The nanobody covered a largely hydrophobic surface on subunit F of an A-type ATP synthase from Candidatus Thermoplasmatota. This surface comprised the target's N-terminus, neighbouring strands and part of a helix, rimmed by loops bearing polar and charged residues.

Target sequence: MKIAVISDKDTAVGFRLAGIHHVLIPTGQPFPVFQDLIGHKDIGIVFITEPIANQMGKPLKEYRLKNDLPLIVEIPDKKGHSKEQVDFISHLIKRAVGVDIEKKEK

Starting nanobody: QVQLQESGGGLVQPGGSLRLSCAASGSTSSIIAMGWYRQVPGKERELVATILANGRTSFADSARGRFTISRGNAKNTVYLQMNNLKPEDTAVYYCWSLSIRNLNENTWGQGTQVTVSS

Computed backbone of the complex, before any changes:
Amino acid sequence: MKIAVISDKDTAVGFRLAGIHHVLIPTGQPFPVFQDLIGHKDIGIVFITEPIANQMGKPLKEYRLKNDLPLIVEIPDKKGHSKEQVDFISHLIKRAVGVDIEKKEK
Amino acid sequence: QVQLQESGGGLVQPGGSLRLSCAASGSTSSIIAMGWYRQVPGKERELVATILANGRTSFADSARGRFTISRGNAKNTVYLQMNNLKPEDTAVYYCWSLSIRNLNENTWGQGTQVTVSS
Repeated sequence: MKIAVISDKDTAVGFRLAGIHHVLIPTGQPFPVFQDLIGHKDIGIVFITEPIANQMGKPLKEYRLKNDLPLIVEIPDKKGHSKEQVDFISHLIKRAVGVDIEKKEK
Repeated sequence: QVQLQESGGGLVQPGGSLRLSCAASGSTSSIIAMGWYRQVPGKERELVATILANGRTSFADSARGRFTISRGNAKNTVYLQMNNLKPEDTAVYYCWSLSIRNLNENTWGQGTQVTVSS
């Protein structure tokens, strides 16, 4: 099972540093990028940053109503430097998928 | 490292049910998703079911409505309940896990055979 990401440039750097190969940055309308991506049947999880998911709008919502695969996970976009980006991306993924995060205990 | 152990495969008649189990051990706190693939010899693997750590699930169209995926109380075991089995469901079923520590590559089990025949 493979992960794919659709994000802005800055967030994409964090995911690539985390080792994800299928990281796409839309230069125009983002929904066609998603449509091409889902042609790959081994992609089970797609992370989409919230601004890009919002830009996709109704077509994305309609896709999710009709289809279970892939699992679409919306995440906030990212700002900052490469090392901080990797830590932040791991934090975002853990929160989005419900992994226990000891953020209250340092 | 994560290790996966599958069980529950076997021979069943069409229309029957099986429950597959996958127990994860090792660095299980880093797991963000688990699920199942299946493979028929000579064909591409098919992603069957996914469960996220938060309990969200997804299924391939071929499994939708007949299969369910769940997590055990200890969170380190996932189950695939397969109902109304068909000959087309005959395959080797592989458990997989995805760790936040290696988002590029799954950990795989050794597989368990499911055979549906009359």

Each chain is numbered sequentially, without an antibody numbering scheme. A model's assessment of the predicted complex decided each mutation's effect, so structures and outcomes alike were computed, not measured.

At the start, the binder's framework and CDR3 met the target's N-terminal M1, CDR1 and CDR2 reached the helix around V97, and CDR2 also lay against D68 and L71. Every mutation was made in the binder, on the running best.

## W96 in CDR3

With W96->F, computed binding went up. Both rings rested against the target's M1, but in the mutant the binder's A33 reached M1 too, and its Y37 and E46 met the target's D42 and K41. Some CDR2 contacts with the target's I45 and L71 were lost. The smaller ring may have let the binder settle better around the methionine, and F96 was carried forward.

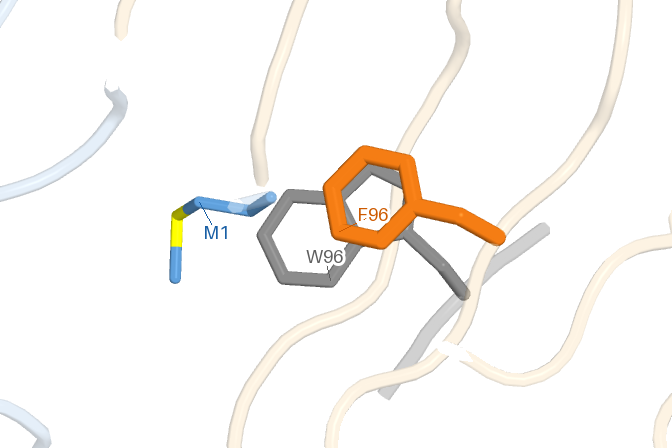
W96->F is shown beside the target's M1, with the old side chain gray, the new one orange and target residues blue. Dashes in these pictures mark polar contacts in a single prediction; the text goes by what most predictions agree on, which may be fewer bonds.

## I32 in CDR1

The I32->Y mutant was far less likely to bind, by the model. Isoleucine had nestled against the target's V97 and V99, whereas with tyrosine no reliable pose emerged. A long ring with a polar tip may suit these valines poorly.

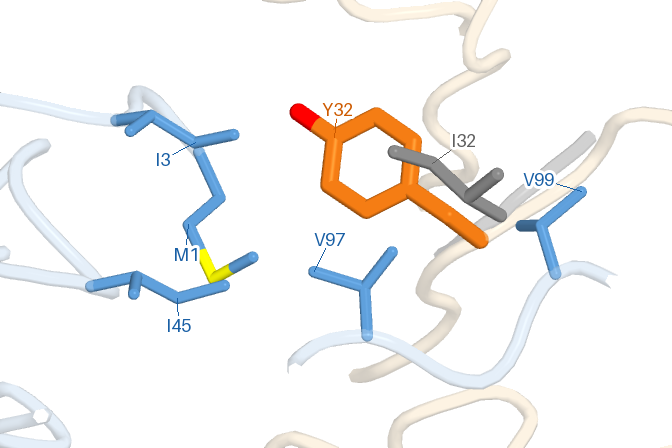
I32->Y is shown with the target's M1, I3, I45, V97 and V99.

## N106 in CDR3

N106->F came out far behind in the prediction. Asparagine had touched the target's M1 and hydrogen-bonded to its backbone. A phenyl ring cannot make that bond, which may explain why the model could not place the mutant with confidence.

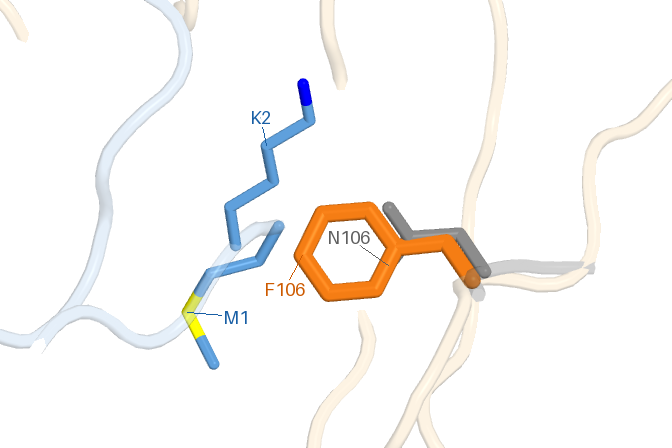
N106->F, laid onto the earlier design's pose, is shown with the target's M1 and K2.

## F59 in CDR2

Computed binding went down with F59->N. Phenylalanine had hydrogen-bonded through its backbone to the target's D68, while asparagine only grazed D68 and L69. The binder's Y37 and L47 also lost their hydrogen bonds to the backbone of the target's D42 and K41. The ring may have served to hold the binder's own backbone in position.

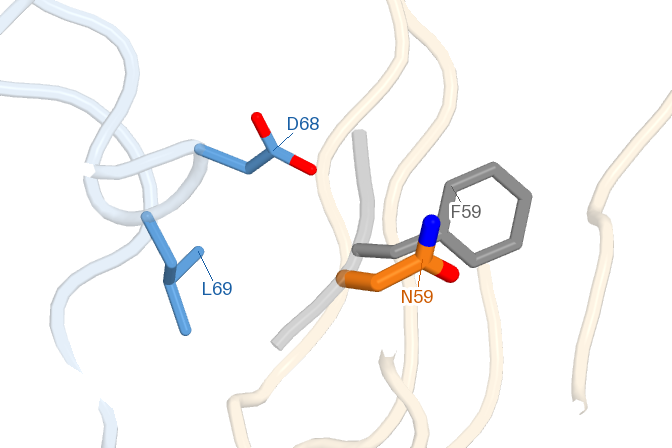
F59->N is shown with the target's D68 and L69.

## S58 in CDR2

S58->Y left the binder less likely to bind, by the model. Tyrosine kept serine's contacts with the target's D68 and L69 and extended to L71. However, the binder's T50 parted from the target's M1, and its L52 from V97, so the ring seemed to gain local contact at its neighbours' expense.

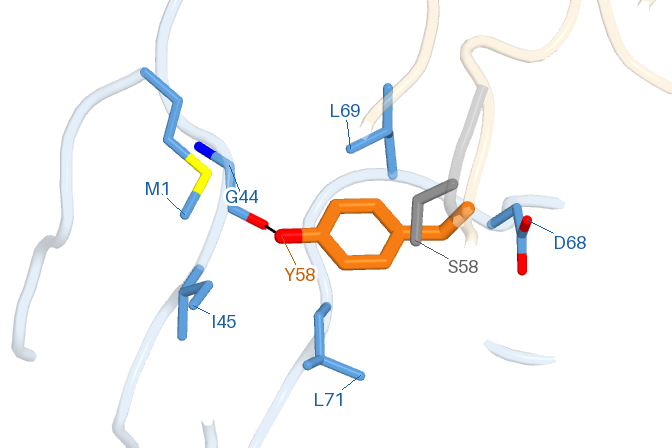
S58->Y is shown with target residues including D68, L69 and L71.

## N54 in CDR2

The prediction put N54->W far behind. Asparagine had lain against the target's V97 and G98 at the end of the helix, with a hydrogen bond between its backbone and that of V97. The mutant had no dependable pose, perhaps because so large a side chain disturbed this close approach of the main chains.

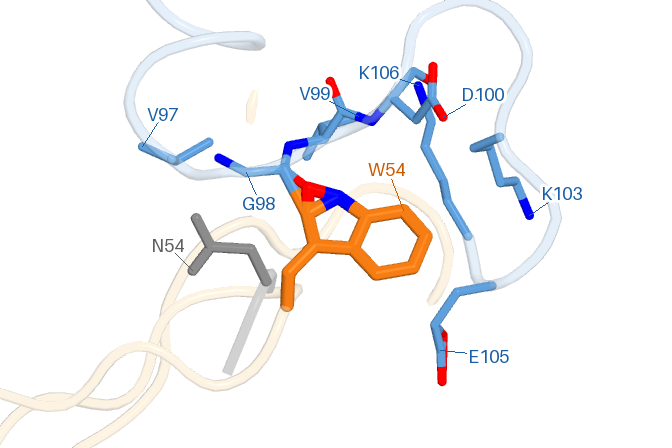
N54->W is shown with target residues including V97, G98 and V99.

## S58 again

S58->R came out ahead in the prediction. Like tyrosine, arginine spanned the target's D68, L69 and L71, but it also formed a salt bridge with D68. Its flexible stem and charged tip appeared well matched to leucines lying beside an acid. Although the binder's Y37 gave up a hydrogen bond to the backbone of the target's M1, R58 joined F96 in the running best.

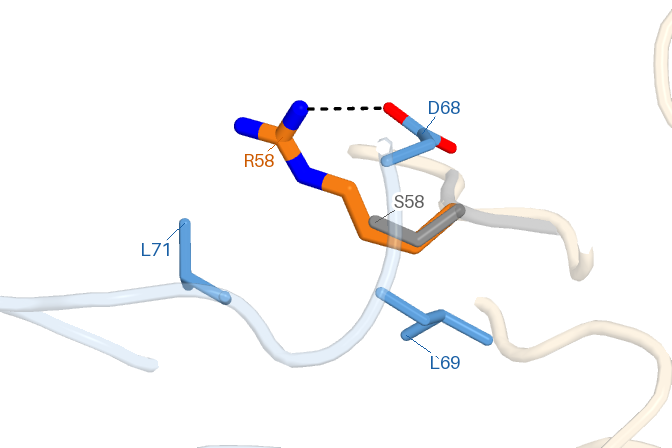
S58->R is shown with the target's D68, L69 and L71.

## R58 in CDR2

With R58->W, computed binding fell sharply. Tryptophan covered the same target residues and hydrogen-bonded to the backbone of D68, but it could not form the salt bridge. The binder's framework also lost its hydrogen bonds to the target's K41 and D42. Covering the site was apparently no substitute for complementing its charge.

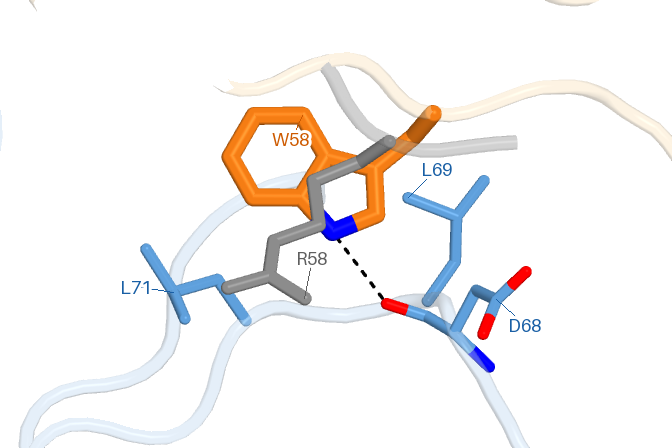
R58->W is shown with the target's D68, L69 and L71.

## F96 in CDR3

The reversion F96->W was less likely to bind, by the model. Tryptophan still touched the target's M1, but the binder's A33 and T50 no longer did, and its L47 lost the backbone pairing with the target's K41. New contacts elsewhere did not compensate, consistent with crowding by the larger ring.

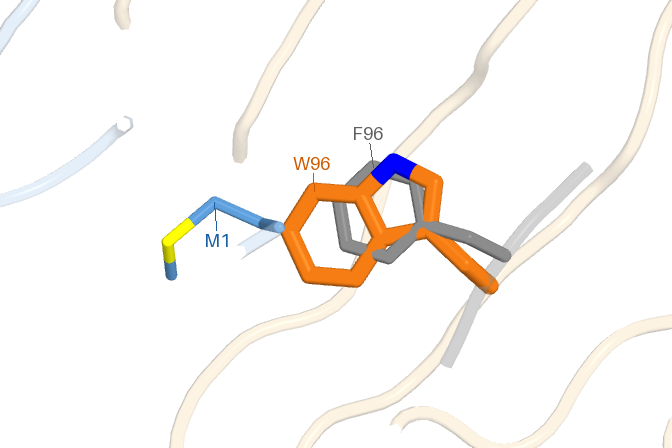
F96->W is shown with the target's M1.

## L103 in CDR3

Computed binding rose with L103->M. Leucine had touched the target's I20 and I93, and methionine kept both while reaching I3 and G19. The binder's L52 also gained contact with the target's M1 and I45. A longer, unbranched chain probably fitted this hydrophobic patch more fully, and M103 was kept alongside R58 and F96.

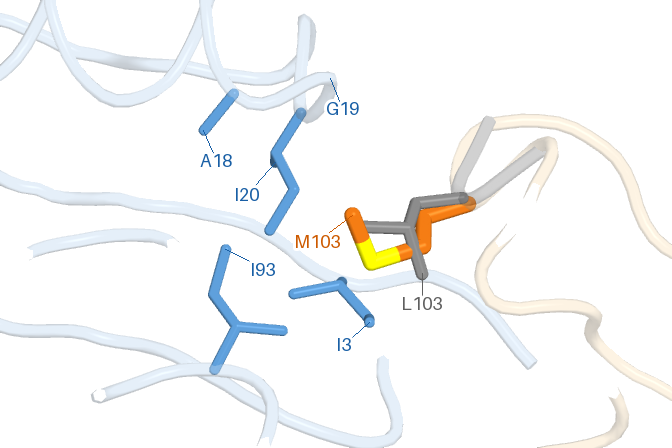
L103->M is shown with the target's I3, A18, G19, I20 and I93.

## F59 again

F59->I fell far behind in the prediction. The backbone hydrogen bond to the target's D68 disappeared, isoleucine made no stable contact, and the binder shifted, losing its framework bonds to the target's K41 and D42. Since both a polar and an aliphatic replacement fared worse, the ring's shape seemed to matter beyond its hydrophobicity.

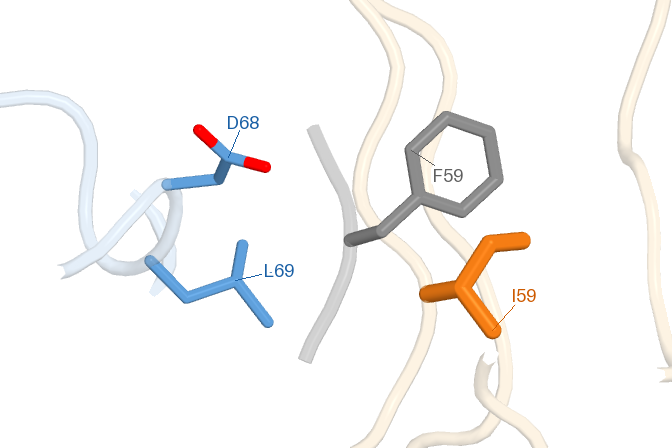
F59->I is shown with the target's D68 and L69.

## A53 in CDR2

By the model, A53->F was much less likely to bind. Alanine's backbone had hydrogen-bonded to that of the target's V97, whereas phenylalanine only brushed V97 and G98. The salt bridge from the binder's R58 to the target's D68 was lost as well. As at position 54, there seemed to be little tolerance for bulk.

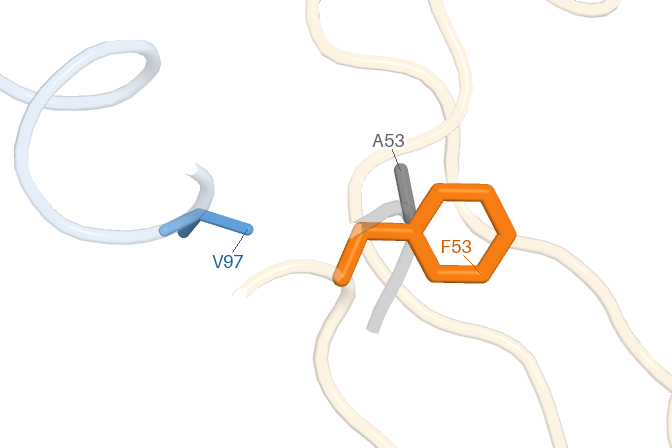
A53->F is shown with the target's V97.

## R58 again

R58->Y sent computed binding steeply down. Arginine had engaged the target's D68 through both a salt bridge and a bond to its backbone, while lying along L69 and L71. Tyrosine retained only L69, and the pose moved. Neither aromatic residue tried here had matched arginine, which again suggested a role for the charge.

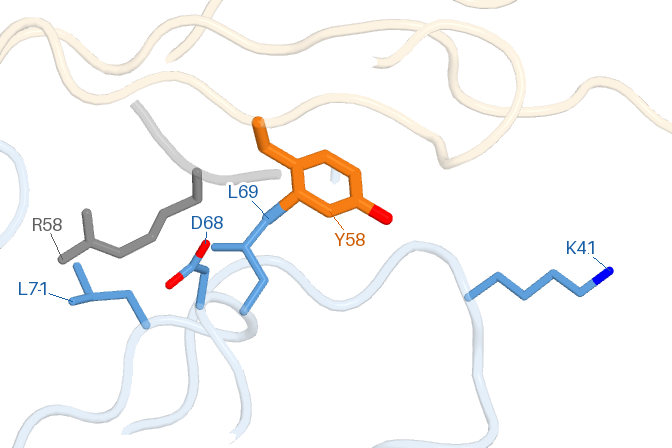
R58->Y is shown with the target's K41, D68, L69 and L71.

## L52 in CDR2

The L52->F mutant came out behind in the prediction. Phenylalanine preserved leucine's contacts with the target's M1, I45 and V97 and added L71. With no contact lost, the contacts did not explain the decline.

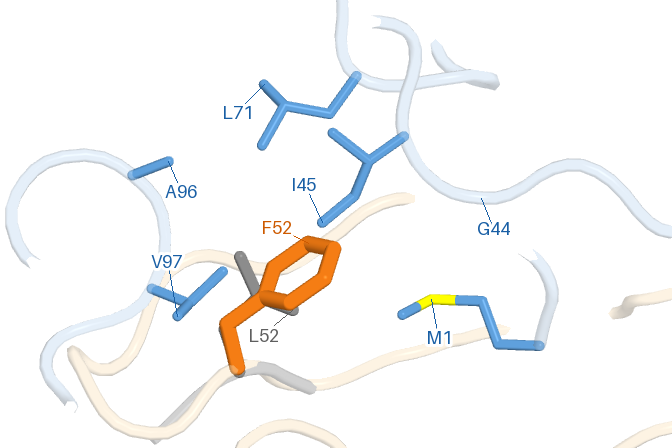
L52->F is shown with target residues including M1, I45, L71 and V97.

## N104 in CDR3

After N104->F, the binder was far less likely to bind, by the model. Asparagine had hydrogen-bonded to the target's H21 and to the backbone of G19 and H21. The mutant yielded no trustworthy pose, plausibly because a nonpolar ring could not satisfy this loop's polar groups.

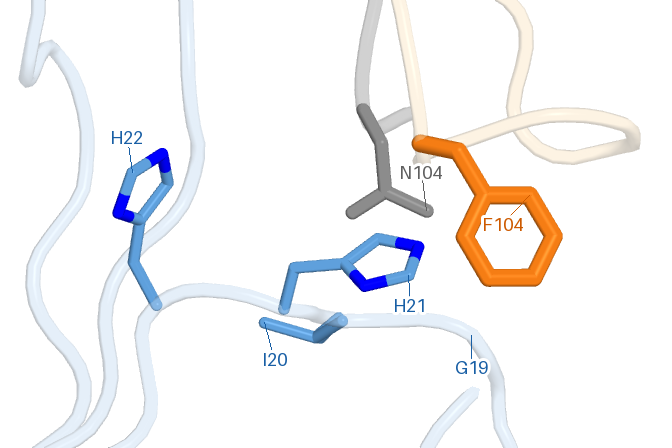
N104->F is shown with the target's G19, I20, H21 and H22.

## N106 again

Computed binding dropped greatly with N106->M, and the model found no convincing pose. Methionine is more flexible than the phenylalanine tried earlier, but it too lacks the amide suited to bonding with the backbone of the target's M1. That shared loss, more than ring bulk, was the likely cause.

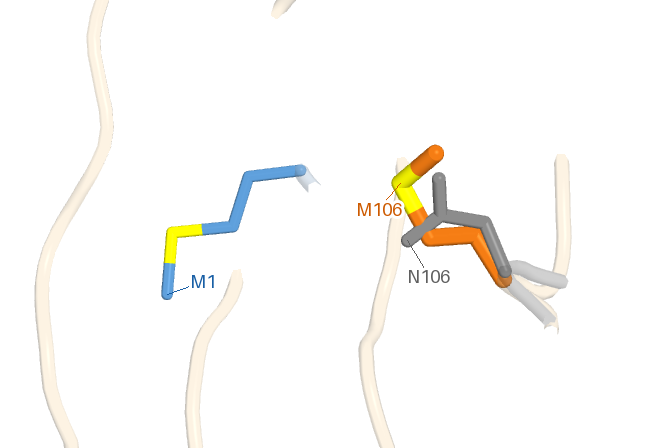
N106->M is shown with the target's M1.

## F96 again

F96->W, now in the presence of M103, came out far behind in the prediction. Once more tryptophan touched the target's M1 while the binder's A33 and T50 lost it, and the backbone pairing with the target's K41 broke. The preference for phenylalanine had held in every background tested.

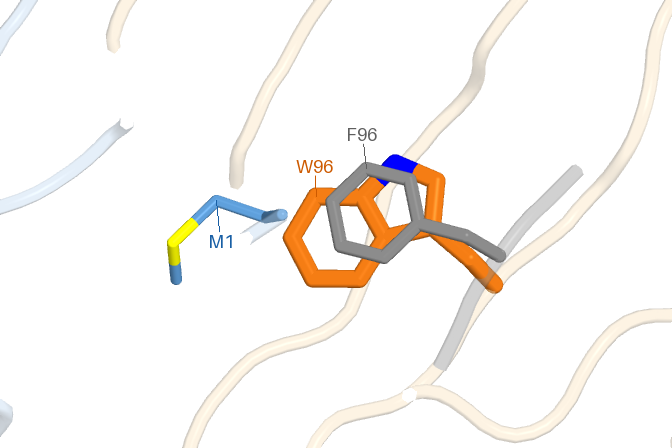
F96->W is shown with the target's M1.

## The resulting design

The best design overall carried S58->R, W96->F and L103->M. It came out far ahead of the start in the prediction, with an interface modelled at moderate confidence.

Final nanobody: QVQLQESGGGLVQPGGSLRLSCAASGSTSSIIAMGWYRQVPGKERELVATILANGRTRFADSARGRFTISRGNAKNTVYLQMNNLKPEDTAVYYCFSLSIRNMNENTWGQGTQVTVSS

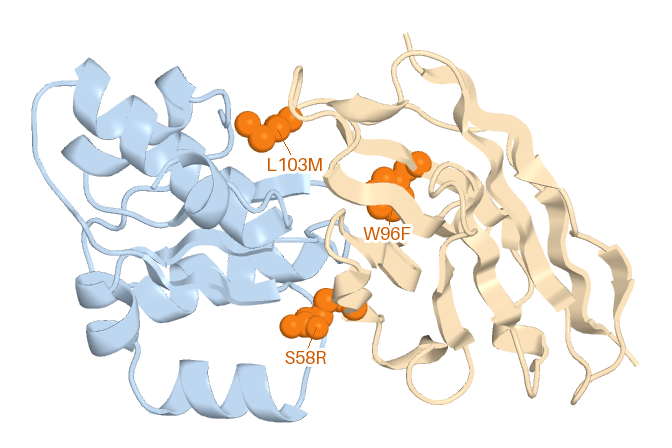
The whole final complex is shown with the target pale blue, the binder pale orange and the side chains that differ from the start as orange spheres.

## What the target asks of a binder

The predictions favored a close hydrophobic fit around the target's M1 and the adjoining strands and helix. In the binder, that meant phenylalanine rather than tryptophan at 96, leucine at 52, isoleucine at 32, and flexible methionine at 103 to reach the target's I3, I20 and I93.

At the rim, they favored polar complements: arginine at binder position 58 for the target's D68, and asparagines at 104 and 106 for the G19–H21 loop and the M1 backbone. They also favored preserving the backbone hydrogen bonds, with small residues at binder positions 53 and 54, phenylalanine at 59, and the framework's Y37 and L47 held against the target's D42 and K41.

The changes to avoid, by the model, were new or larger rings at 32, 52, 53, 54, 58 and 96, loss of the ring at 59, and nonpolar replacements at 104 and 106. Touching more of the target did not by itself raise predicted binding.